A binder for this site on the GCN5-related N-acetyltransferase of Burkholderia vietnamiensis faced a mixed chemical problem: aromatic and aliphatic side chains to cover, backbone groups to hydrogen-bond with, and charges of both signs to accommodate. The candidate was a 65-residue minibinder. All structures and changes in binding described here were computed, not measured.

Target sequence: MSDAIVTPRLICKPLKEEHASLMFPLLQDQRIYEHIPDQKPESVERLRERYQALVRGNTRNPSELWLNWILFIKNGKVPIGYFQATIQDNYCSIGYVIGSPYWRQHYGSEACLHLITELFATYPFTFIQAEIDTRNHASLEFVKKMGFIHKSFDEANNDEVFETTRSAWQKIVCARAK

Starting binder, the first incumbent: MVTIATVSQIKLLKRMNKAAKKLHENFGMSEDELLEYVKENFPDLQIQYAYSDSELLALIRKGLK

Co-folded model of the target and the binder:
């Protein structure tokens, strides 16, 4: 997807390596990493190299598609987070980060509502999944409120696996419009 | 909050952390020994996801806590 996705308050731009300088300050907040096994980037240049790798995609398994967006507010001028999707076979796994100054303003739900809808409209997969550390209570509550259904516990990774389908999502979107 | 990386990347990091923690606990491997182990056995962290040696070492330290 090469075009920006526009929501009431967001412009979701496809990731480019030059977004690293804009995102670096936001990604210094350690609270982002409390329940994920990654660390803040060491420098803008290191983050740029990470973004270059993400843009390049999975060269060892090209059938696994990586999609990444930077989330902007204020008419595309202020970055507040990112959204990512990993597509393989009949599944799409999603994740997002909202920077701490922008929490509790429904930016996460706004991004998810529009990007998930666009993903189902653009790609043939049936299932979207979110895999969430059992200790990440805020994310667990969020996916339940978005209408995802608990499917399983991944013991190896200590993740709760939540899922929605194309048909279930269509019903969720219709219900929210009313 | 959800992941900042692809699902495959997060699962690879979790596998790496689990293996490193086991080796540390069972065999007393130092952080430097664990770094070399991770580079040898999880090469996609550097090849596919562009982690530097210092970044891998930091991740190993985080996983041992």
């Amino acid at each position: 997807m090469s075009d920006a996705i526009v929501t009431p308050r967001l412009i979701c731009k496809p990731l480019k390596e030059e977004h690293a300088s804009l995102m670096f300050p936001l990604l210094q907040d350690q609270r982002i990493y409390e329940h994920i096994p990654d660390q803040k980037p060491e420098s803008v240049e290191r983050l740029r190299e990470r973004y270059q790798a993400l843009v390049r995609g999975n060269t060892r398994n090209p059938s696994e598609l990586w999609l990444n967006w930077i989330l902007f507010i204020k008419n595309g001028k202020v970055p507040i987070g990112y959204f990512q999707a990993t597509i393989q076979d009949n599944y799409c796994s999603i994740g997002y980060v909202i920077g701490s100054p922008y929490w509790r303003q429904h930016y996460g739900s706004e991004a998810c509502l529009h990007l998930i809808t666009e993903l189902f409209a653009t790609y043939p997969f049936t299932f979207i999944q979110a895999e969430i550390d059992t200790r990440n209570h805020a994310s667990l509550e969020f996916v339940k409120k978005m209408g995802f259904i608990h499917k399983s516990f991944d013991e190896a990774n200590n993740d709760e696996v939540f899922e929605t389908t194309r048909s279930a999502w269509q019903k969720i979107v219709c219900a929210r419009a009313k | 909050m959800v992941t900042i990386a692809t699902v495959s990347q997060i699962k690879l990091l979790k596998r790496m952390n689990k293996a490193a923690k086991k080796l540390h606990e069972n065999f007393g491997m130092s952080e430097d020994e664990l770094l070399e182990y991770v580079k040898e056995n999880f090469p996609d962290l550097q090849i596919q996801y562009a982690y530097s040696d210092s970044e891998l070492l930091a991740l190993i330290r985080k996983g041992l806590k």

## Positions 13 and 58

The first mutant combined L to Y at position 13 with A to G at position 58, both in helices. The leucine had rested on target P37 and D38, while the alanine grazed target Q39. The predicted outcome for engagement was a loss, and the starting design was kept. The tyrosine retained only P37. Poorer packing or a helix loosened by glycine could have been responsible.

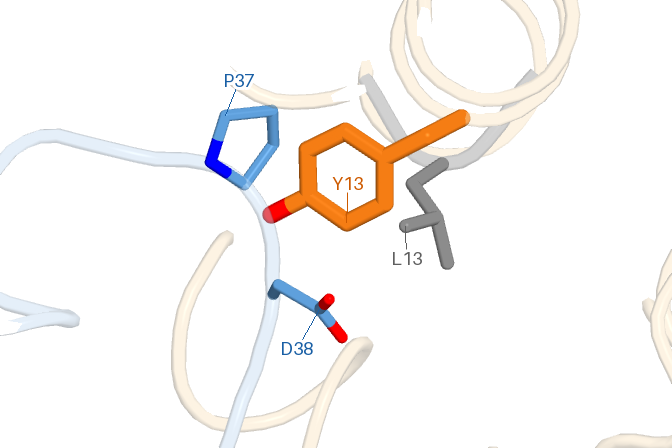
L to Y at position 13 beside target P37 and D38, with the old side chain gray, the new one orange and target residues blue. The close-ups each come from a single predicted structure, whose polar contacts are dashed; the text counts only contacts that most of the models share.

## Positions 18 and 47

Next came K to R at position 18 and I to E at position 47. The lysine, in helix 1, had hydrogen-bonded to the backbone of target A156; the isoleucine, in helix 3, had no lasting contact. The target was predicted to find this mutant a tighter partner, and it became the incumbent. Binder R18 kept the bond, packed against A156 and also bonded to target N157, while binder E47 formed a salt bridge with target R60. Either addition may have supplied the gain.

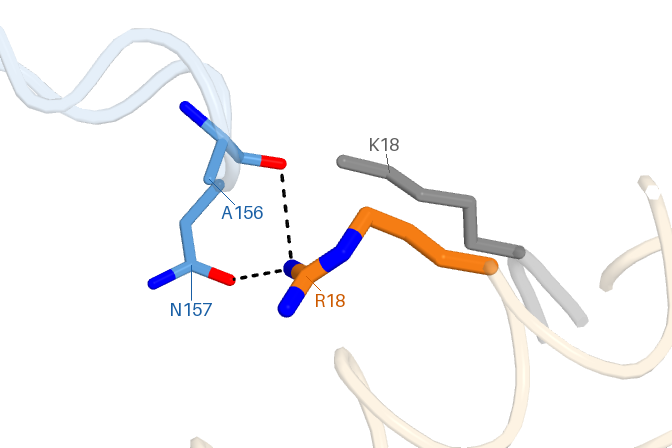
K to R at position 18, with target A156 and N157.

## Positions 8 and 55

This mutant carried S to W at position 8 and E to R at position 55. The serine had hydrogen-bonded to target E64; the glutamate, in helix 4, had paired with target R46 despite lying near target E42. Predicted binding went down sharply, and the incumbent stood. Tryptophan lost the E64 bond. Arginine paired with target D38 and E42 but approached the like charge of target R50, and the binder's backbone bonds to R46 and R50 vanished. The new salt bridges apparently could not repay these costs.

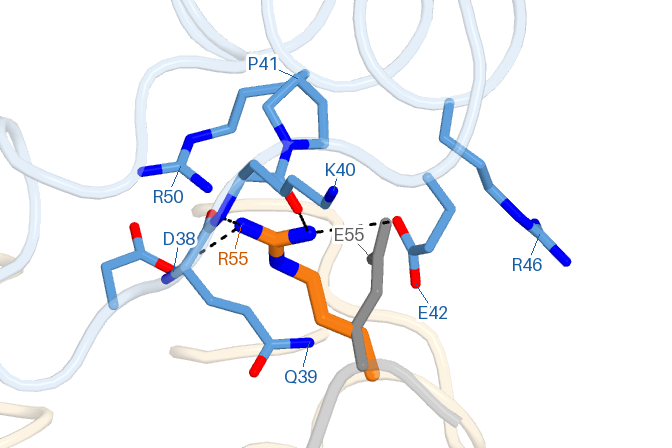
E to R at position 55, with target D38, E42, R46 and R50.

## Positions 7 and 65

V to A at position 7 accompanied K to Q at position 65. The valine, in helix 1, had brushed target Q84, T86 and S93; the terminal lysine had no regular partner. The computed outcome was essentially no change, and neither mutation was kept. The alanine's backbone bonded to T86, perhaps offsetting a lost bond between binder Y49 and target R50.

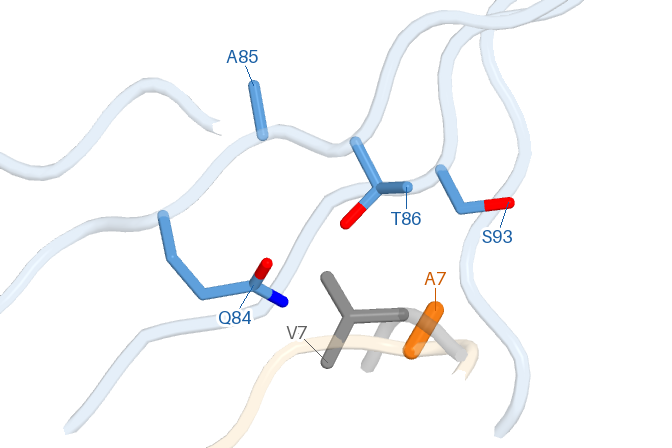
V to A at position 7, with target Q84, T86 and S93.

## Positions 2 and 62

The mutations were V to S at position 2 and K to W at position 62. The valine, in the N-terminal loop, had skimmed target Y96, I98 and S139; the lysine, in helix 4, had bonded to the backbone of target Y33, I36 and D38. The modelled result was a looser partner, leaving the incumbent in place. Serine bonded to the Y96 backbone, but tryptophan merely lay against target P37. An indole cannot serve several carbonyls as an ammonium group can, a plausible source of the loss.

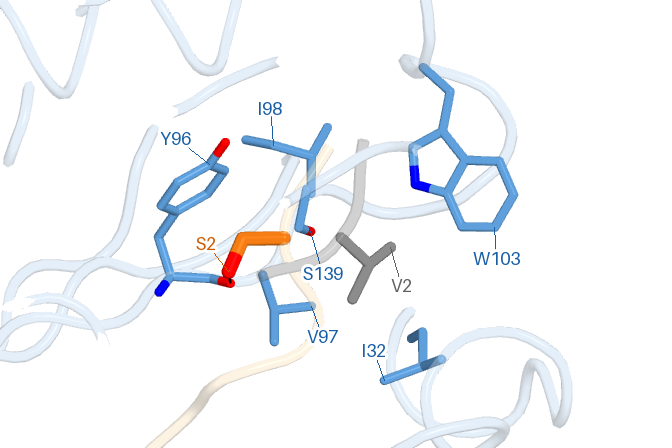
V to S at position 2, with target Y96, I98 and S139.

## Positions 2, 14 and 47

V to L at position 2 joined K to M at position 14 and E to I at position 47. The valine had made only glancing contacts, whereas the lysine and glutamate had paired with target D159 and R60, respectively. Predicted binding fell steeply, and the mutant was dropped. Leucine reached target I132 and methionine preserved the lysine's packing, but both salt bridges were gone, probably outweighing the added nonpolar contact.

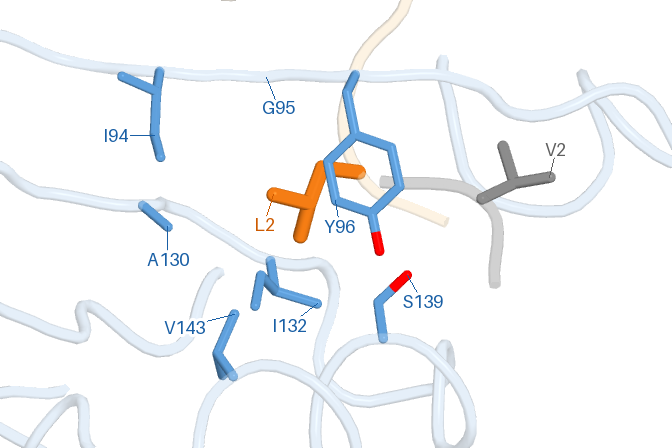
V to L at position 2 near target Y96, I132 and S139, with the old binder overlaid on the new pose.

## Positions 48 and 51

Q to S at position 48 was paired with Y to D at position 51. The glutamine had hydrogen-bonded to target T59; the loop tyrosine had packed against target D38 and R50 and bonded to D38. The predicted outcome was a large loss, so the incumbent remained. The binder shifted, and its Y49 left target W66. Both replacements seemed too short to reach the former partners.

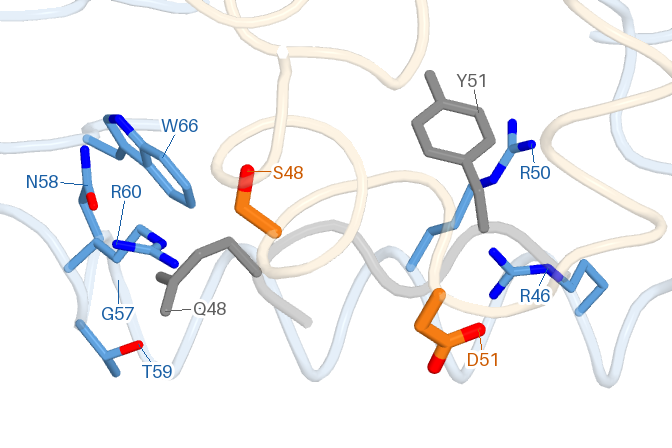
Q to S at position 48 and Y to D at position 51, with target R46, R50, T59 and W66.

## Positions 3, 47 and 55

This mutant combined T to S at position 3, E to D at position 47 and E to P at position 55. The threonine's backbone had bonded to target S139, and the glutamates had paired with target R60 and R46. A far looser partner was predicted, and nothing was retained. Serine and aspartate preserved their links, but proline lost R46, as did the backbone of binder A50. Proline, uncharged and awkward in helices, was the likeliest cause, though not an isolated one.

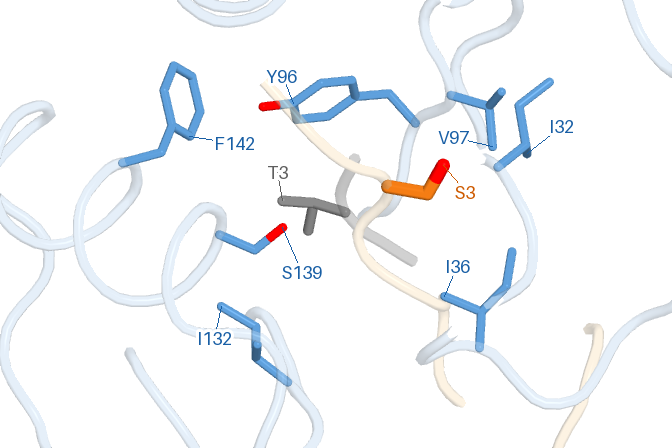
T to S at position 3, with target V97 and S139.

## Positions 2 and 5

V to G at position 2 came with A to M at position 5. Both loop residues had touched lightly, the valine near target Y96 and the alanine near target I94, G95 and E131. Predicted binding went up, making this the incumbent. The glycine backbone bonded to target Y82, and methionine settled against target I36 and D38. Binder T3 and I4 reached target L47 and L15, respectively. Glycine's flexibility and methionine's reach may together have reseated the loop.

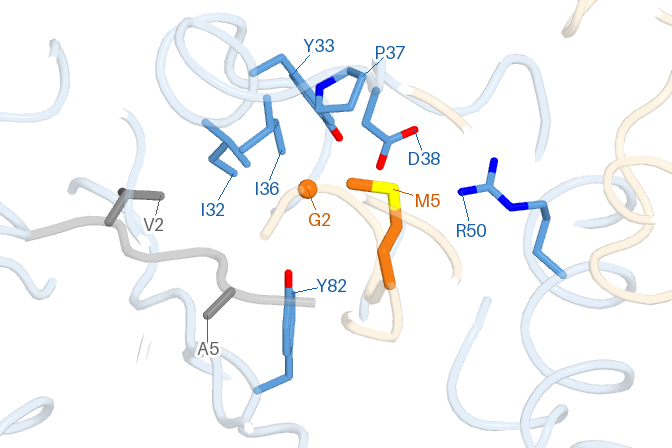
V to G at position 2 and A to M at position 5 near target I36, D38 and Y82, with the old binder overlaid on the new pose.

## Positions 4 and 55

Next were I to M at position 4 and E to D at position 55. The isoleucine had nestled among target L15, Y51, L54, N68 and Y82; the glutamate had paired with target R46. The computed outcome for engagement was about even, and the incumbent stayed. Methionine exchanged target Y51 for Q84, and aspartate kept the salt bridge, so both apparently conserved the essential chemistry.

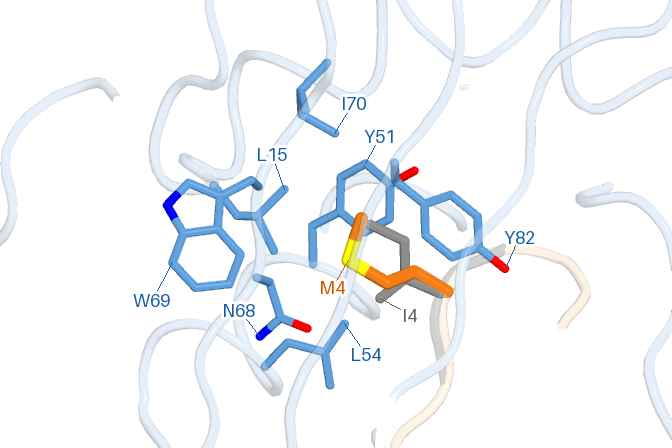
I to M at position 4, with target L15, Y51, L54, N68 and Y82.

## Positions 4 and 9

I to M at position 4 returned, in the same pocket, alongside Q to E at position 9. The glutamine, in helix 1, had grazed target R50 and L54. The target was expected to find this a looser partner, and it was set aside. Methionine again lost target Y51, while glutamate gained a salt bridge with R50. The contacts did not readily explain the decline.

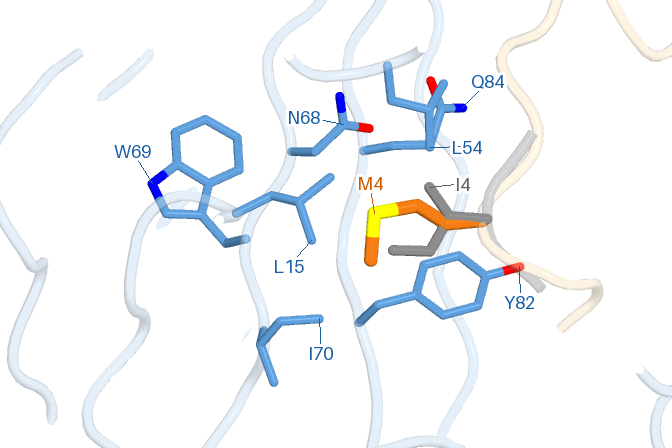
I to M at position 4, with target L15, L54, N68, Y82 and Q84.

## Positions 8 and 9

S to T at position 8 was combined with Q to E at position 9. The serine had bonded to target E64, and the glutamine had lain near target R50. Modelled binding went down, and the incumbent held. Threonine kept the bond, and glutamate again paired with R50. Shared by two losing mutants, binder E9 became the suspect, perhaps because stripping water from its charge cost more than pairing returned.

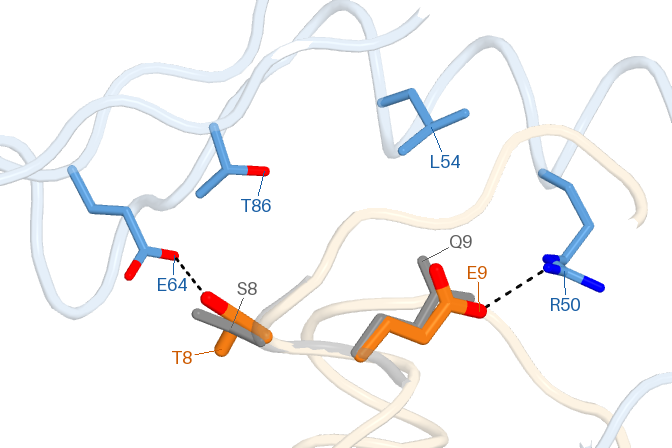
S to T at position 8 and Q to E at position 9, with target R50, L54 and E64.

## Positions 3, 7 and 48

The mutations were T to G at position 3, V to A at position 7 and Q to N at position 48. The threonine had packed among target L27, Y33, P41 and L47 and bonded to target D38 and R50. The valine had met target T86 and S93, and the glutamine target G57 through T59. The predicted outcome was a loss, and the mutant was discarded. Alanine retained T86 and asparagine retained T59, but glycine offered only a backbone bond to target Y82. Emptying the threonine's pocket probably mattered most.

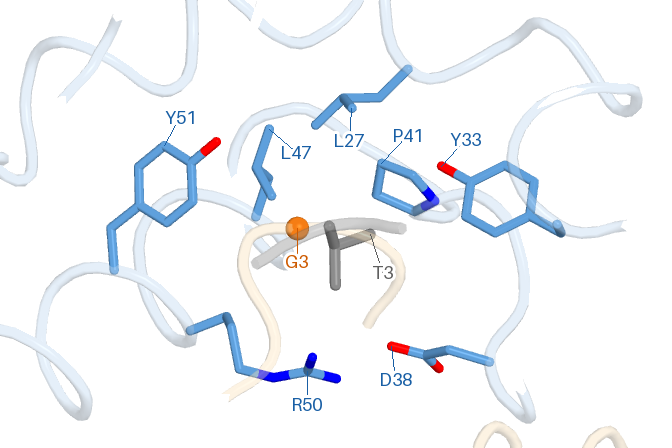
T to G at position 3, with target L27, Y33, D38, P41, L47 and R50.

## Positions 2 and 14

G to M at position 2 accompanied K to S at position 14. The glycine had bonded to target Y82; the lysine had engaged target P37, N157 and D159. A much looser partner was predicted, and the incumbent stood. The pose moved, with methionine against target R31, I32 and W103, while serine kept only N157. Both displacement of the loop and the missing D159 salt bridge were plausible causes.

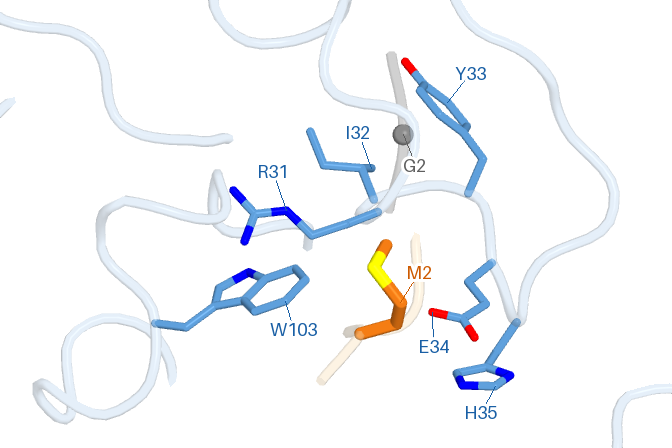
G to M at position 2 near target R31, I32 and W103, with the old binder overlaid on the new pose.

## Positions 2 and 51

G to E at position 2 joined Y to W at position 51. The glycine had bonded to target Y82 and the tyrosine to target R50. Predicted binding dropped sharply, and neither mutation survived. In a shifted pose, glutamate scarcely met target W103, and tryptophan covered R50 without a hydrogen bond. Binder T3 and I4 again lost packing, suggesting that the reseated loop depended on glycine.

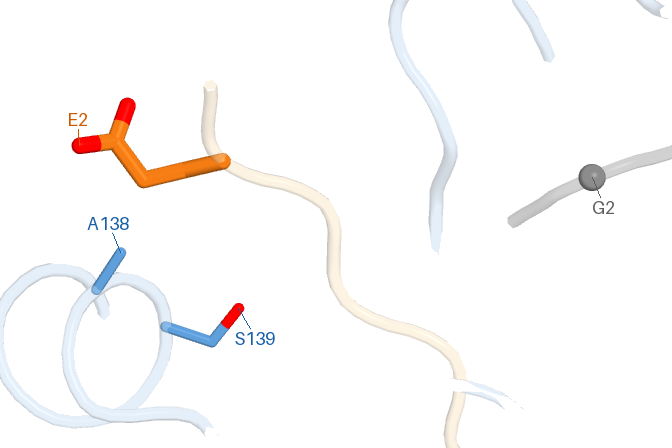
G to E at position 2 near target A138 and S139, with the old binder overlaid on the new pose.

## Positions 1, 7 and 8

This mutant carried M to G at position 1, V to A at position 7 and S to T at position 8. The methionine had contacted target I36 and Y82, the valine target T86 and S93, and the serine target E64. The predicted outcome was an improvement, giving a new incumbent. Hydrogen bonds to Y82, T86 and E64 persisted, while alanine added packing against T86 and threonine against E64. Helix 1 may have sat more snugly, though no single mutation could be credited.

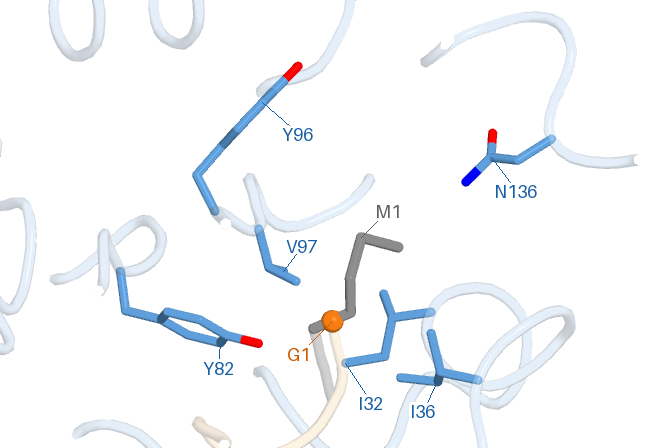
M to G at position 1, with target I36 and Y82.

## What the site favored

The last incumbent was the best design overall, with a confidently modelled interface and far better predicted binding than the start.

Final sequence: GGTIMTATQIKLLKRMNRAAKKLHENFGMSEDELLEYVKENFPDLQEQYAYSDSELLALIRKGLK

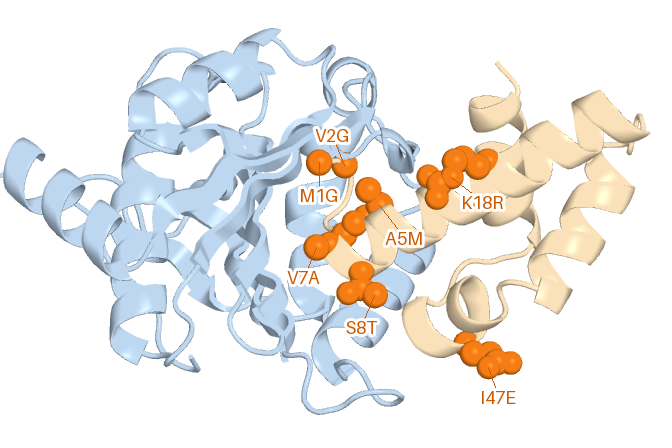
The whole final complex, with the target pale blue, the binder pale orange and side chains that differ from the start as orange spheres.

The predictions favored a closely fitted N-terminal loop on the binder: glycines at positions 1 and 2, a threonine that both packed and hydrogen-bonded at 3, and hydrophobic side chains at 4 and 5. Helix 1 was suited by a small residue at 7 and a hydroxyl at 8.

Elsewhere they favored polar side chains with matching partners: lysine at 14 for target D159, arginine at 18 for target A156 and N157, lysine at 62 for the target backbone, and acids at 47 and 55 for target R60 and R46. Glutamine at 48 and tyrosine at 51 supplied reach and hydrogen bonds.

Because mutations came in groups, the warnings remained inferences. The predictions disfavored long side chains at binder position 2, glycine at 3, tryptophan at 8 or 62, glutamate at 9, shortening 48 and 51, and removing the native charge at 14 or 55. A new salt bridge was no guarantee of better predicted binding.